Engineer: This site on the target, a bacterial DUF2147 domain-containing protein, poses two chemical problems at once. Its strands carry a band of positive side chains, Lys98, Lys116, Lys125, Arg127 and Arg137, with Glu120 among them. Beside the band, a loop offers greasy Phe132, Leu134 and Leu135. A binder has to answer charge and grease on one small face. Here are the two chains.

Target: MKWCYGVIIAVILFSGVNAYSQNADSIVGEWYTEEERSVVEISRCDNLYCGKIIWLKSPKDEAGKDKVDTKNPDETMRGRPLLGLPLLTDFTYKGNNKWEGGKIYDPKNGKTYSCKMTLEGNTLKVRGFVGFSLLGRTTIWTKKL

Starting binder, a three-helix minibinder: NEEEESEESNEEEAEEARREVRQMIAMGKEAKAAGDDAGKEATAKMLQASIEYAYESGEYLLLSIVISFIRNDPDALRLYKEYFQ

Structure prediction before any mutation:
């Protein structure tokens, strides 16, 4: 009786100890961006979360060449491919299915925005903004299974 | 539990929006007190942009919060009406 109770307590405590880190890792994986225009792979980067483009619906430009980061403000970065591009950087898990403090890069205009994300089931709300979070837009990404 | 987590997430988002719109309104009041016409206009533009972004994105909770705070603060309402109708 006493040992059976101790086993149940140990299982509960072990599960509780890992719950925060497993919740923080819940965004790790592959995500379709809005309109399925790309897939972003989210992974750990040190103690933070980051993401890179791993697939593009339209990978070639009008000349038939692989798309590159032509709008980047750093001229030395403009030749890098969009495939593999660091898109999301330095997100911190804040609890309650929220990752905040990160950045999102938009290769269409070469601008980087403050960003936060909220996970709701298999959908990820990705909000890019300038200054106040109210001065921004949310896009919906869906888990690639 | 997913309903409960979603409700908690929405409330945190609402609280952040309330803090932010309060801060925007306070910036407008400070600009008015200083006679800073550029600051007043910048504040009005931020309030309008908050409304436009929320409306275009279908984020009606955020939209209702911003509108409510503007309507319930006479200085914010006057400032908004000065630059937008």
């Amino acid at each position: 009786m006493k040992w059976c109770y101790g086993v149940i307590i140990a299982v509960i405590l072990f599960s509780g100890v890992n719950a925060y880190s497993q919740n923080a890792d819940s965004i790790v994986g592959e995500w379709y961006t809005e309109e399925e225009r790309s897939v972003v792979e989210i992974s750990r980067c040190d103690n933070l979360y980051c993401g890179k483009i791993i697939w593009l619906k339209s990978p070639k430009d009008e000349a038939g060449k692989d798309k590159v980061d032509t709008k980047n403000p750093d001229e030395t970065m403009r030749g890098r491919p969009l495939l593999g591009l660091p898109l999301l950087t330095d997100f911190t898990y804040k609890g309650n299915n929220k990752w905040e403090g990160g950045k999102i890069y938009d290769p269409k205009n070469g601008k980087t925005y403050s960003c936060k994300m909220t996970l709701e089931g298999n959908t990820l709300k990705v909000r890019g903004f300038v200054g106040f979070s109210l001065l921004g837009r949310t896009t919906i990404w869906t888990k690639k299974l | 539990n997913e309903e409960e987590e979603s409700e908690e997430s929405n409330e945190e988002e609402a609280e952040e929006a309330r803090r932010e719109v309060r801060q925007m309104i306070a910036m407008g009041k400070e600009a008015k007190a200083a006679g800073d016409d550029a600051g007043k206009e910048a504040t009005a533009k931020m309030l309008q942009a908050s409304i436009e972004y929320a409306y275009e994105s279908g984020e009606y909770l955020l939209l209702s919060i911003v509108i409510s705070f503007i309507r319930n603060d006479p200085d914010a309402l006057r400032l908004y009406k000065e630059y937008f109708q």

Analyst: No binding measurements enter this discussion; the structures and the outcomes alike are computed. The starting binder is our first baseline, and a variant replaces it only if it is predicted to bind better.

Engineer: Start on helix 2 of the binder, where Ser50 lightly brushes the target's Leu134 and Leu135. Should aspartate in place of Ser50 be avoided?

Analyst: Yes, predicted binding drops sharply, and the baseline stays. The variant has no reliable docked arrangement, so there are no new contacts to read. Probably a charge sits poorly against two leucines.

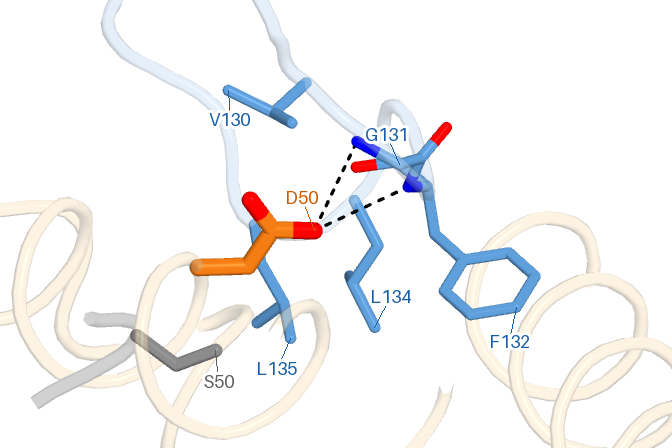
Aspartate in place of Ser50, with the old side chain in gray, the new one in orange and target residues Val130, Gly131, Phe132, Leu134 and Leu135 in blue. Dashes in these pictures mark polar contacts in a single prediction; the text follows the consensus of the predictions, so the two can differ.

Engineer: On helix 1, the binder's Ser9 hydrogen-bonds to the target's Lys98. Would the variant with glutamate in place of Ser9 bind less well than the baseline?

Analyst: Yes, far less well by prediction, so the baseline holds. Again no dependable interface forms. An acid ought to suit a lysine, so charge alone doesn't explain this; glutamate's greater size may be the trouble.

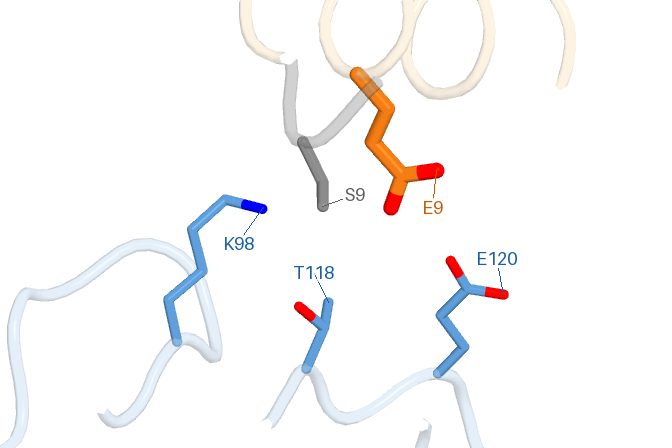
Glutamate in place of Ser9, with target residues Lys98, Thr118 and Glu120.

Engineer: Further along helix 1, Met27 rests against the target's Phe132. With phenylalanine in place of Met27, is binding tightened or loosened?

Analyst: Loosened, and by a wide margin in the prediction. The baseline is unchanged. The modelled complex loses its definition, perhaps because a rigid ring fits less easily here than a flexible methionine.

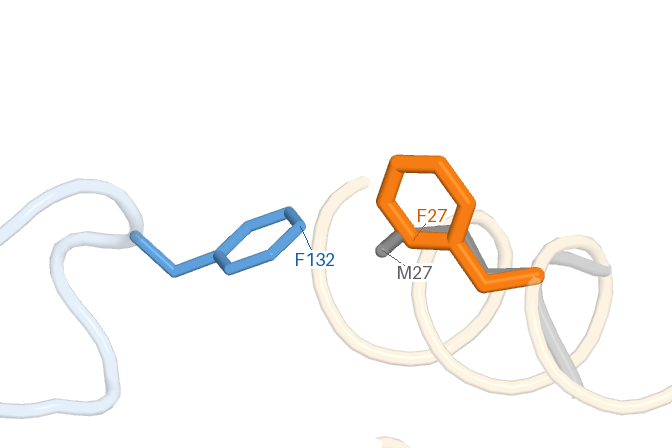
Phenylalanine in place of Met27, laid onto the earlier design's pose, with target residue Phe132.

Engineer: Now two changes on helix 1: methionine in place of Glu12 and alanine in place of Glu16. Glu12 hydrogen-bonds to the target's Asn96 and lies against Lys98. Glu16 forms a salt bridge with Lys116, though the target's Glu100 is close by with like charge. Keep this variant or drop it?

Analyst: Drop it; predicted binding suffers badly, and the baseline remains. No trustworthy contacts replace the old ones. Removing two acids from a lysine-rich surface is a likely cause, but the pair can't say which loss matters more.

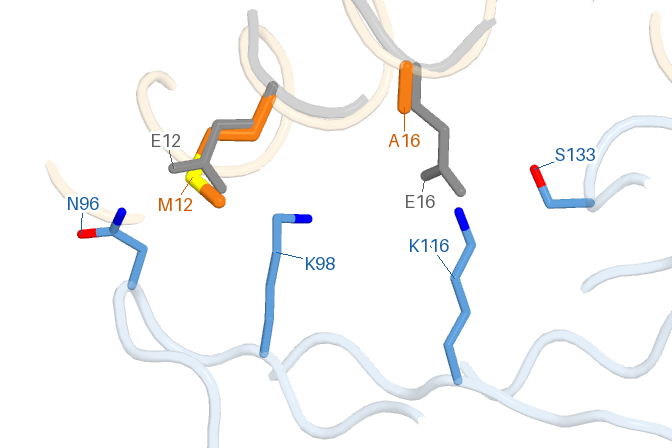
Methionine in place of Glu12 and alanine in place of Glu16, laid onto the earlier design's pose, with target residues Asn96, Lys98, Lys116 and Ser133.

Engineer: Ala17, also on helix 1, sits against the target's Leu134. Should valine in place of Ala17 be avoided?

Analyst: Yes, the predicted loss is large, and we keep the baseline. The model can't place the variant with any certainty. Valine is just as greasy, so its extra bulk is the likelier problem.

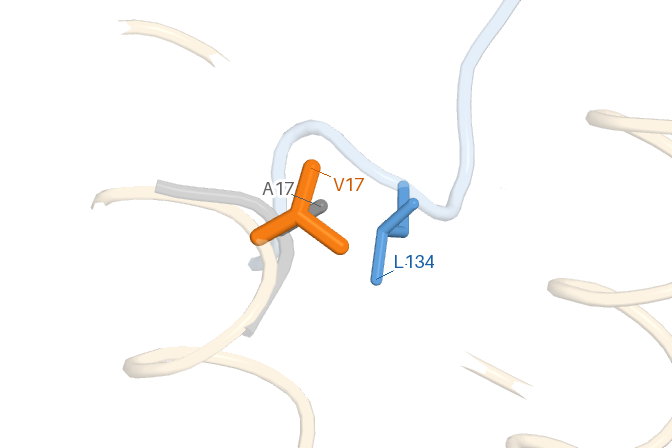
Valine in place of Ala17, with target residue Leu134.

Engineer: Next, glycine in place of Met24 on helix 1, together with tyrosine in place of Leu62 on helix 3. Met24 covers the target's Phe132, Leu134 and Leu135, while Leu62 touches Leu134. Would this variant bind less well than the baseline?

Analyst: Yes, much less well, the prediction says, so the baseline stands. No stable interface is modelled. Glycine gives up all of methionine's greasy surface, which probably hurts, but tyrosine's share is unknown.

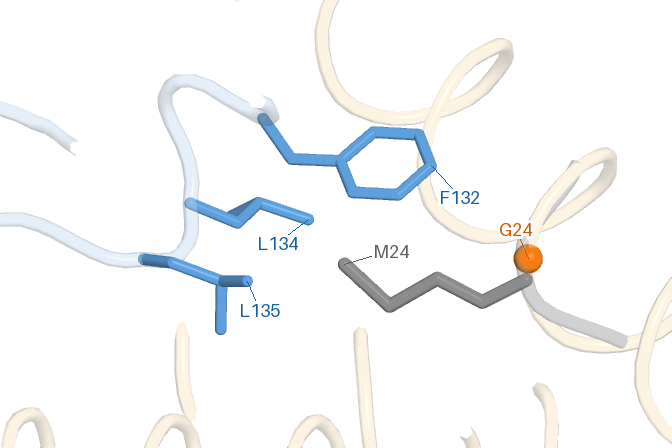
Glycine in place of Met24, laid onto the earlier design's pose, with target residues Phe132, Leu134 and Leu135.

Engineer: Another pair: arginine in place of Glu11 on helix 1, which has no steady target contact, and asparagine in place of Ser57 on helix 2, which only grazes the target's Arg137 and Thr138. Is binding tightened or loosened?

Analyst: Tightened, by the look of the prediction, and this variant becomes the baseline. Asn57 hydrogen-bonds to the backbone of the target's Gly136 and lies along Arg137, while Arg11 still touches nothing steadily. Elsewhere, Ser9 switches its hydrogen bond from Lys98 to Glu120, Glu12 gains a salt bridge with Lys98 but leaves Asn96's side, and Glu56 loses its salt bridge with Arg137. The new contacts point to Asn57, though the two changes were never separated.

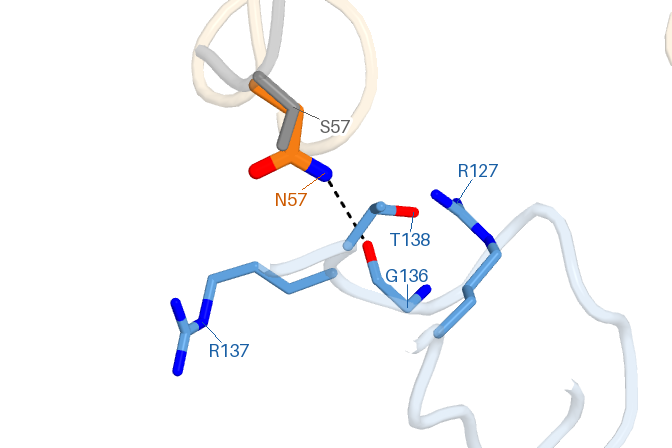
Asparagine in place of Ser57, with target residues Arg127, Gly136, Arg137 and Thr138.

Engineer: From that baseline, take serine in place of Glu5 and glycine in place of Asn57. Glu5, near the start of helix 1, skims the target's Asn97, Glu120 and Gly121; Asn57 has the contacts you just described. Keep or drop?

Analyst: Drop it; the predicted loss is large, and the baseline keeps Glu5 and Asn57. The binding arrangement becomes unclear. Glycine has no side chain to reach Gly136 or Arg137, a plausible reason, but serine came along too.

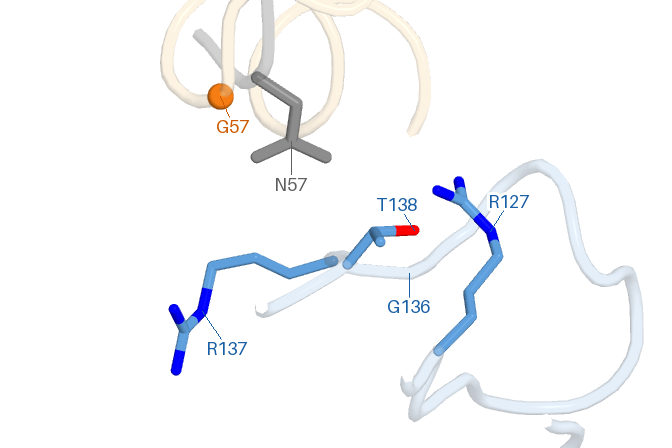
Glycine in place of Asn57, laid onto the earlier design's pose, with target residues Arg127, Gly136, Arg137 and Thr138.

Engineer: Then serine in place of Asn57, plus alanine in place of Leu62, which rests on the target's Leu134. Should this pair be avoided?

Analyst: Yes, binding is predicted to fall steeply, and the baseline stays put. No firm contacts can be read. Both side chains shrink, so lost reach and lost greasy surface may each contribute; the pair doesn't divide the blame.

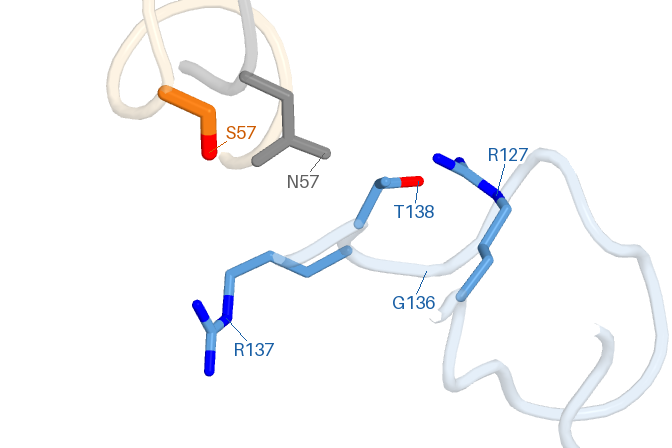
Serine in place of Asn57, laid onto the earlier design's pose, with target residues Arg127, Gly136, Arg137 and Thr138.

Engineer: Back to Glu5 and its light touch on Asn97, Glu120 and Gly121. Would the variant with tryptophan in place of Glu5 bind less well than the baseline?

Analyst: No, about as well, by prediction. With no gain, the baseline keeps Glu5. Trp5 does lie against Glu120 and Gly121, but that added contact seems to buy nothing.

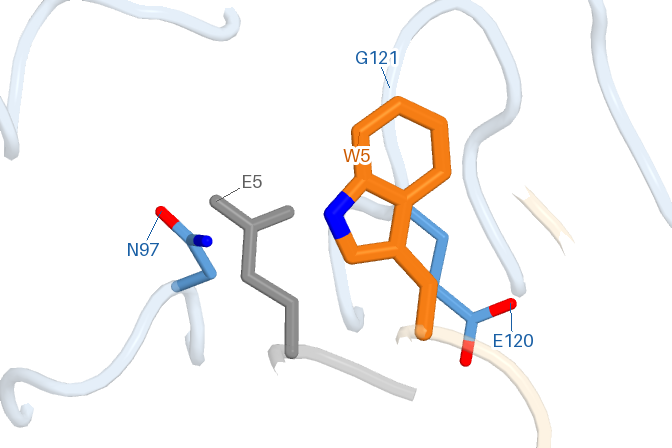
Tryptophan in place of Glu5, with target residues Asn97, Glu120 and Gly121.

Engineer: Now alanine in place of Ser9 and leucine in place of Glu16. In this baseline Ser9 hydrogen-bonds to the target's Glu120, and Glu16 pairs with Lys116 and hydrogen-bonds to Ser133. Tightened or loosened?

Analyst: Loosened, and heavily, in the prediction; the baseline holds. Ala9 merely grazes Lys98, and Leu16 does the same to Lys116 and Ser133. Glu12 also loses its salt bridge with Lys98, although Ser50 now leans on Leu134. Swapping polar partners for greasy ones probably costs more than that gains, with the two changes unseparated.

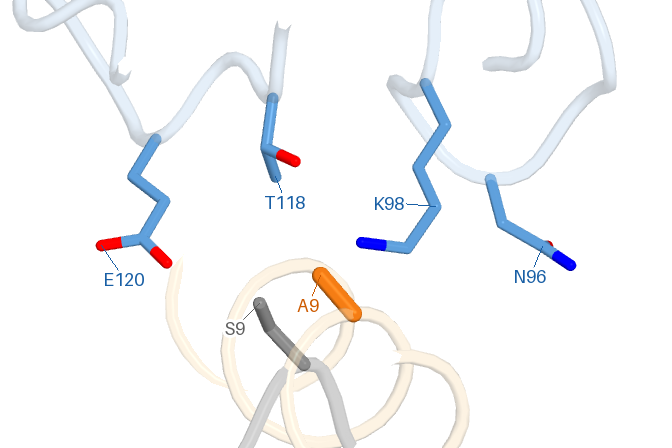
Alanine in place of Ser9, with target residues Asn96, Lys98, Thr118 and Glu120.

Engineer: Next, alanine in place of Glu12 and lysine in place of Glu13. Glu12 hydrogen-bonds to Asn96 and pairs with Lys98; Glu13 pairs with Lys125. Keep or drop?

Analyst: Drop it; predicted binding collapses, and the baseline is untouched. No usable interface remains. Lysine facing Lys125 would set like charges together, a likely fault, but losing Glu12 may matter as well.

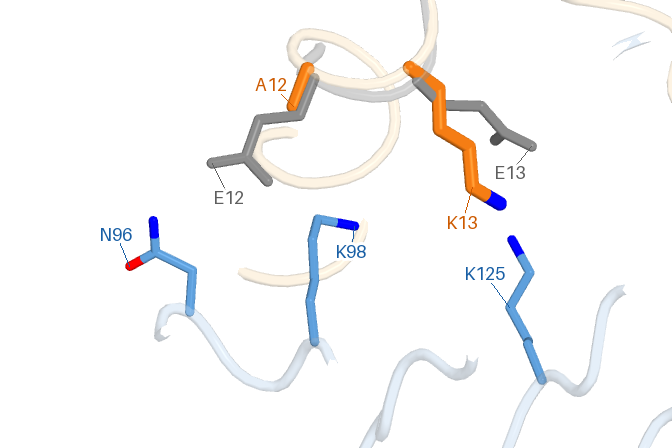
Alanine in place of Glu12 and lysine in place of Glu13, laid onto the earlier design's pose, with target residues Asn96, Lys98 and Lys125.

Engineer: Take position 13 alone, then. Should proline in place of Glu13, the partner of Lys125, be avoided?

Analyst: Yes, it brings a large predicted loss, so Glu13 stays in the baseline. Pro13 makes no steady contact with the target. The salt bridge is gone, and proline tends to disrupt a helix; either could be responsible.

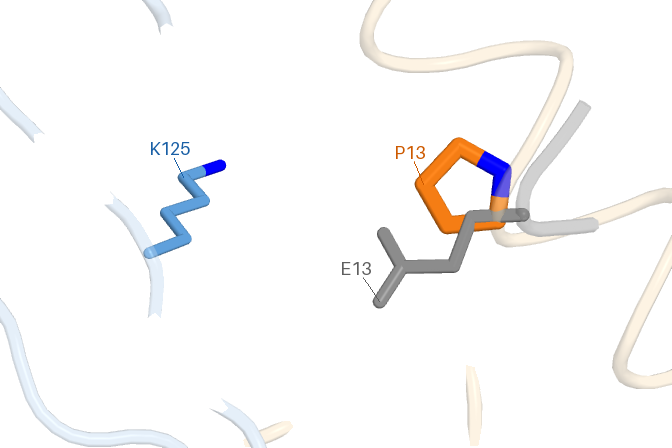
Proline in place of Glu13, with target residue Lys125.

Engineer: And tryptophan in place of Glu13, giving up the same salt bridge? Would that variant bind less well than the baseline?

Analyst: Yes, far less well, as modelled, and the baseline keeps its glutamate. The pose is too uncertain to show new contacts. A large aromatic ring can't replace the acid's charge opposite Lys125, the simplest explanation.

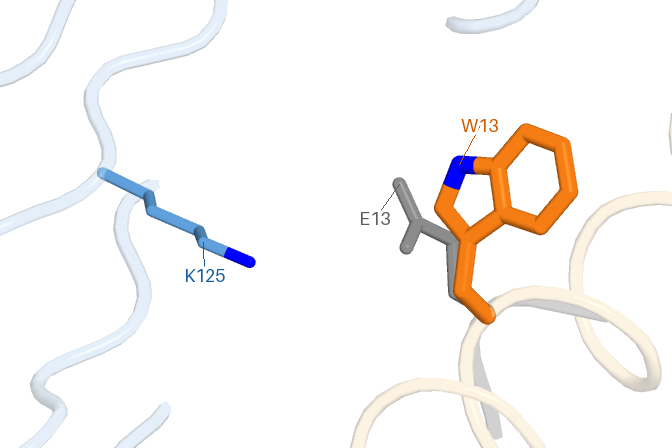
Tryptophan in place of Glu13, with target residue Lys125.

Engineer: On helix 2, Tyr53 lies against the target's Leu135. With asparagine in place of Tyr53, is binding tightened or loosened?

Analyst: Tightened, the prediction suggests, and this variant is the new baseline. Asn53 still touches Leu135 and adds hydrogen bonds to the backbone of Leu134 and Gly136. Those polar contacts probably outweigh the lost ring.

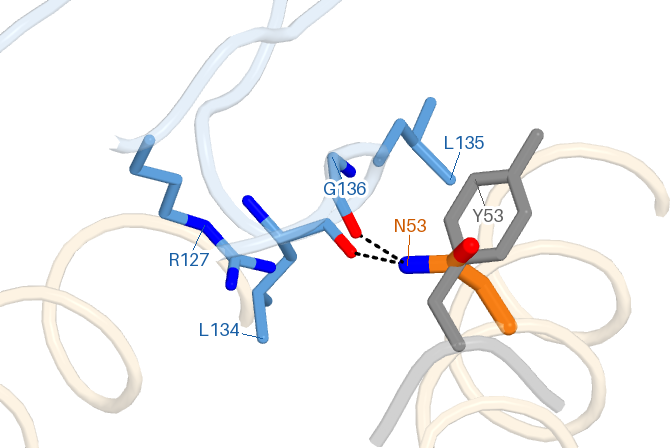
Asparagine in place of Tyr53, with target residues Arg127, Leu134, Leu135 and Gly136.

Engineer: From there, isoleucine in place of Glu20 and tyrosine in place of Asn57. Glu20 lies over the target's Phe132, Ser133 and Leu134, hydrogen-bonding to Ser133 and to the backbone of Ser133 and Leu134. Asn57 hydrogen-bonds to Arg137 and to the backbone of Gly136. Keep or drop?

Analyst: Drop it; the predicted damage is severe, and the baseline stays. No clear binding arrangement survives. Isoleucine can't make Glu20's hydrogen bonds, which likely hurts, but tyrosine's part is unresolved.

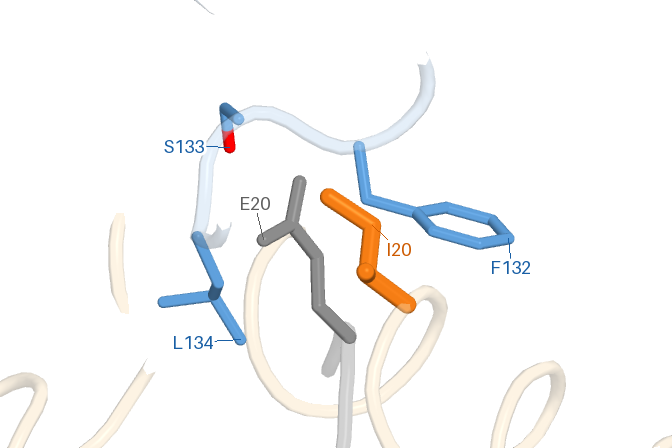
Isoleucine in place of Glu20, with target residues Phe132, Ser133 and Leu134.

Engineer: Consider alanine in place of both Glu59, which pairs with the target's Arg127 from a loop, and Val66, which touches Leu134 from helix 3. Should this be avoided?

Analyst: Yes, binding is predicted to drop a long way, and the baseline is retained. The modelled interface is no longer dependable. One change removes a charge and the other trims greasy surface; which weighs more is open.

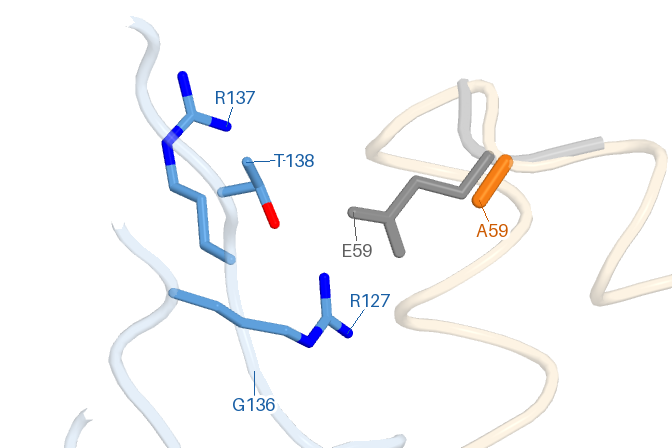
Alanine in place of Glu59, laid onto the earlier design's pose, with target residues Arg127, Gly136, Arg137 and Thr138.

Engineer: Which design stands at the end?

Analyst: The baseline with Arg11, Asn53 and Asn57, predicted to bind far better than the starting binder.

Final binder: NEEEESEESNREEAEEARREVRQMIAMGKEAKAAGDDAGKEATAKMLQASIENAYENGEYLLLSIVISFIRNDPDALRLYKEYFQ

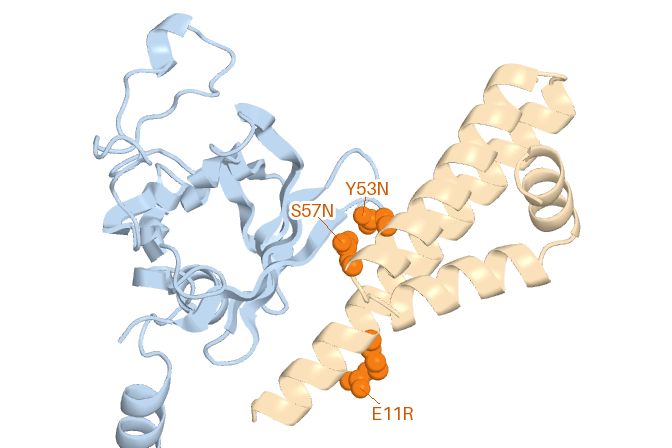
The whole final complex, with the target in pale blue, the binder in pale orange and the side chains that differ from the start as orange spheres.

Engineer: So what does this target want from a binder?

Analyst: The predictions favor acids on helix 1 facing the positive band. Glu13 opposite Lys125 has the clearest support, since proline and tryptophan each fail there alone. Glu16 opposite Lys116 and Glu59 opposite Arg127 look useful too, but were tested only alongside other changes. Position 9 favors a small polar serine over glutamate; alanine's effect there is unisolated.

Against Phe132 and Leu134, they favor fitted greasy side chains: Met27 rather than phenylalanine, and Ala17 rather than valine. Met24, Leu62 and Val66 also serve this patch, though their replacements were tried only in pairs. Glu20 adds hydrogen bonds at the loop, with the same caveat.

On helix 2, asparagine suits position 53, where it reaches exposed backbone, and probably position 57, where glycine, serine and tyrosine each failed in company. What to avoid is a charge at position 50, extra bulk where the fit is close, and the loss of Glu13. Position 5 tolerates tryptophan but gains nothing from it.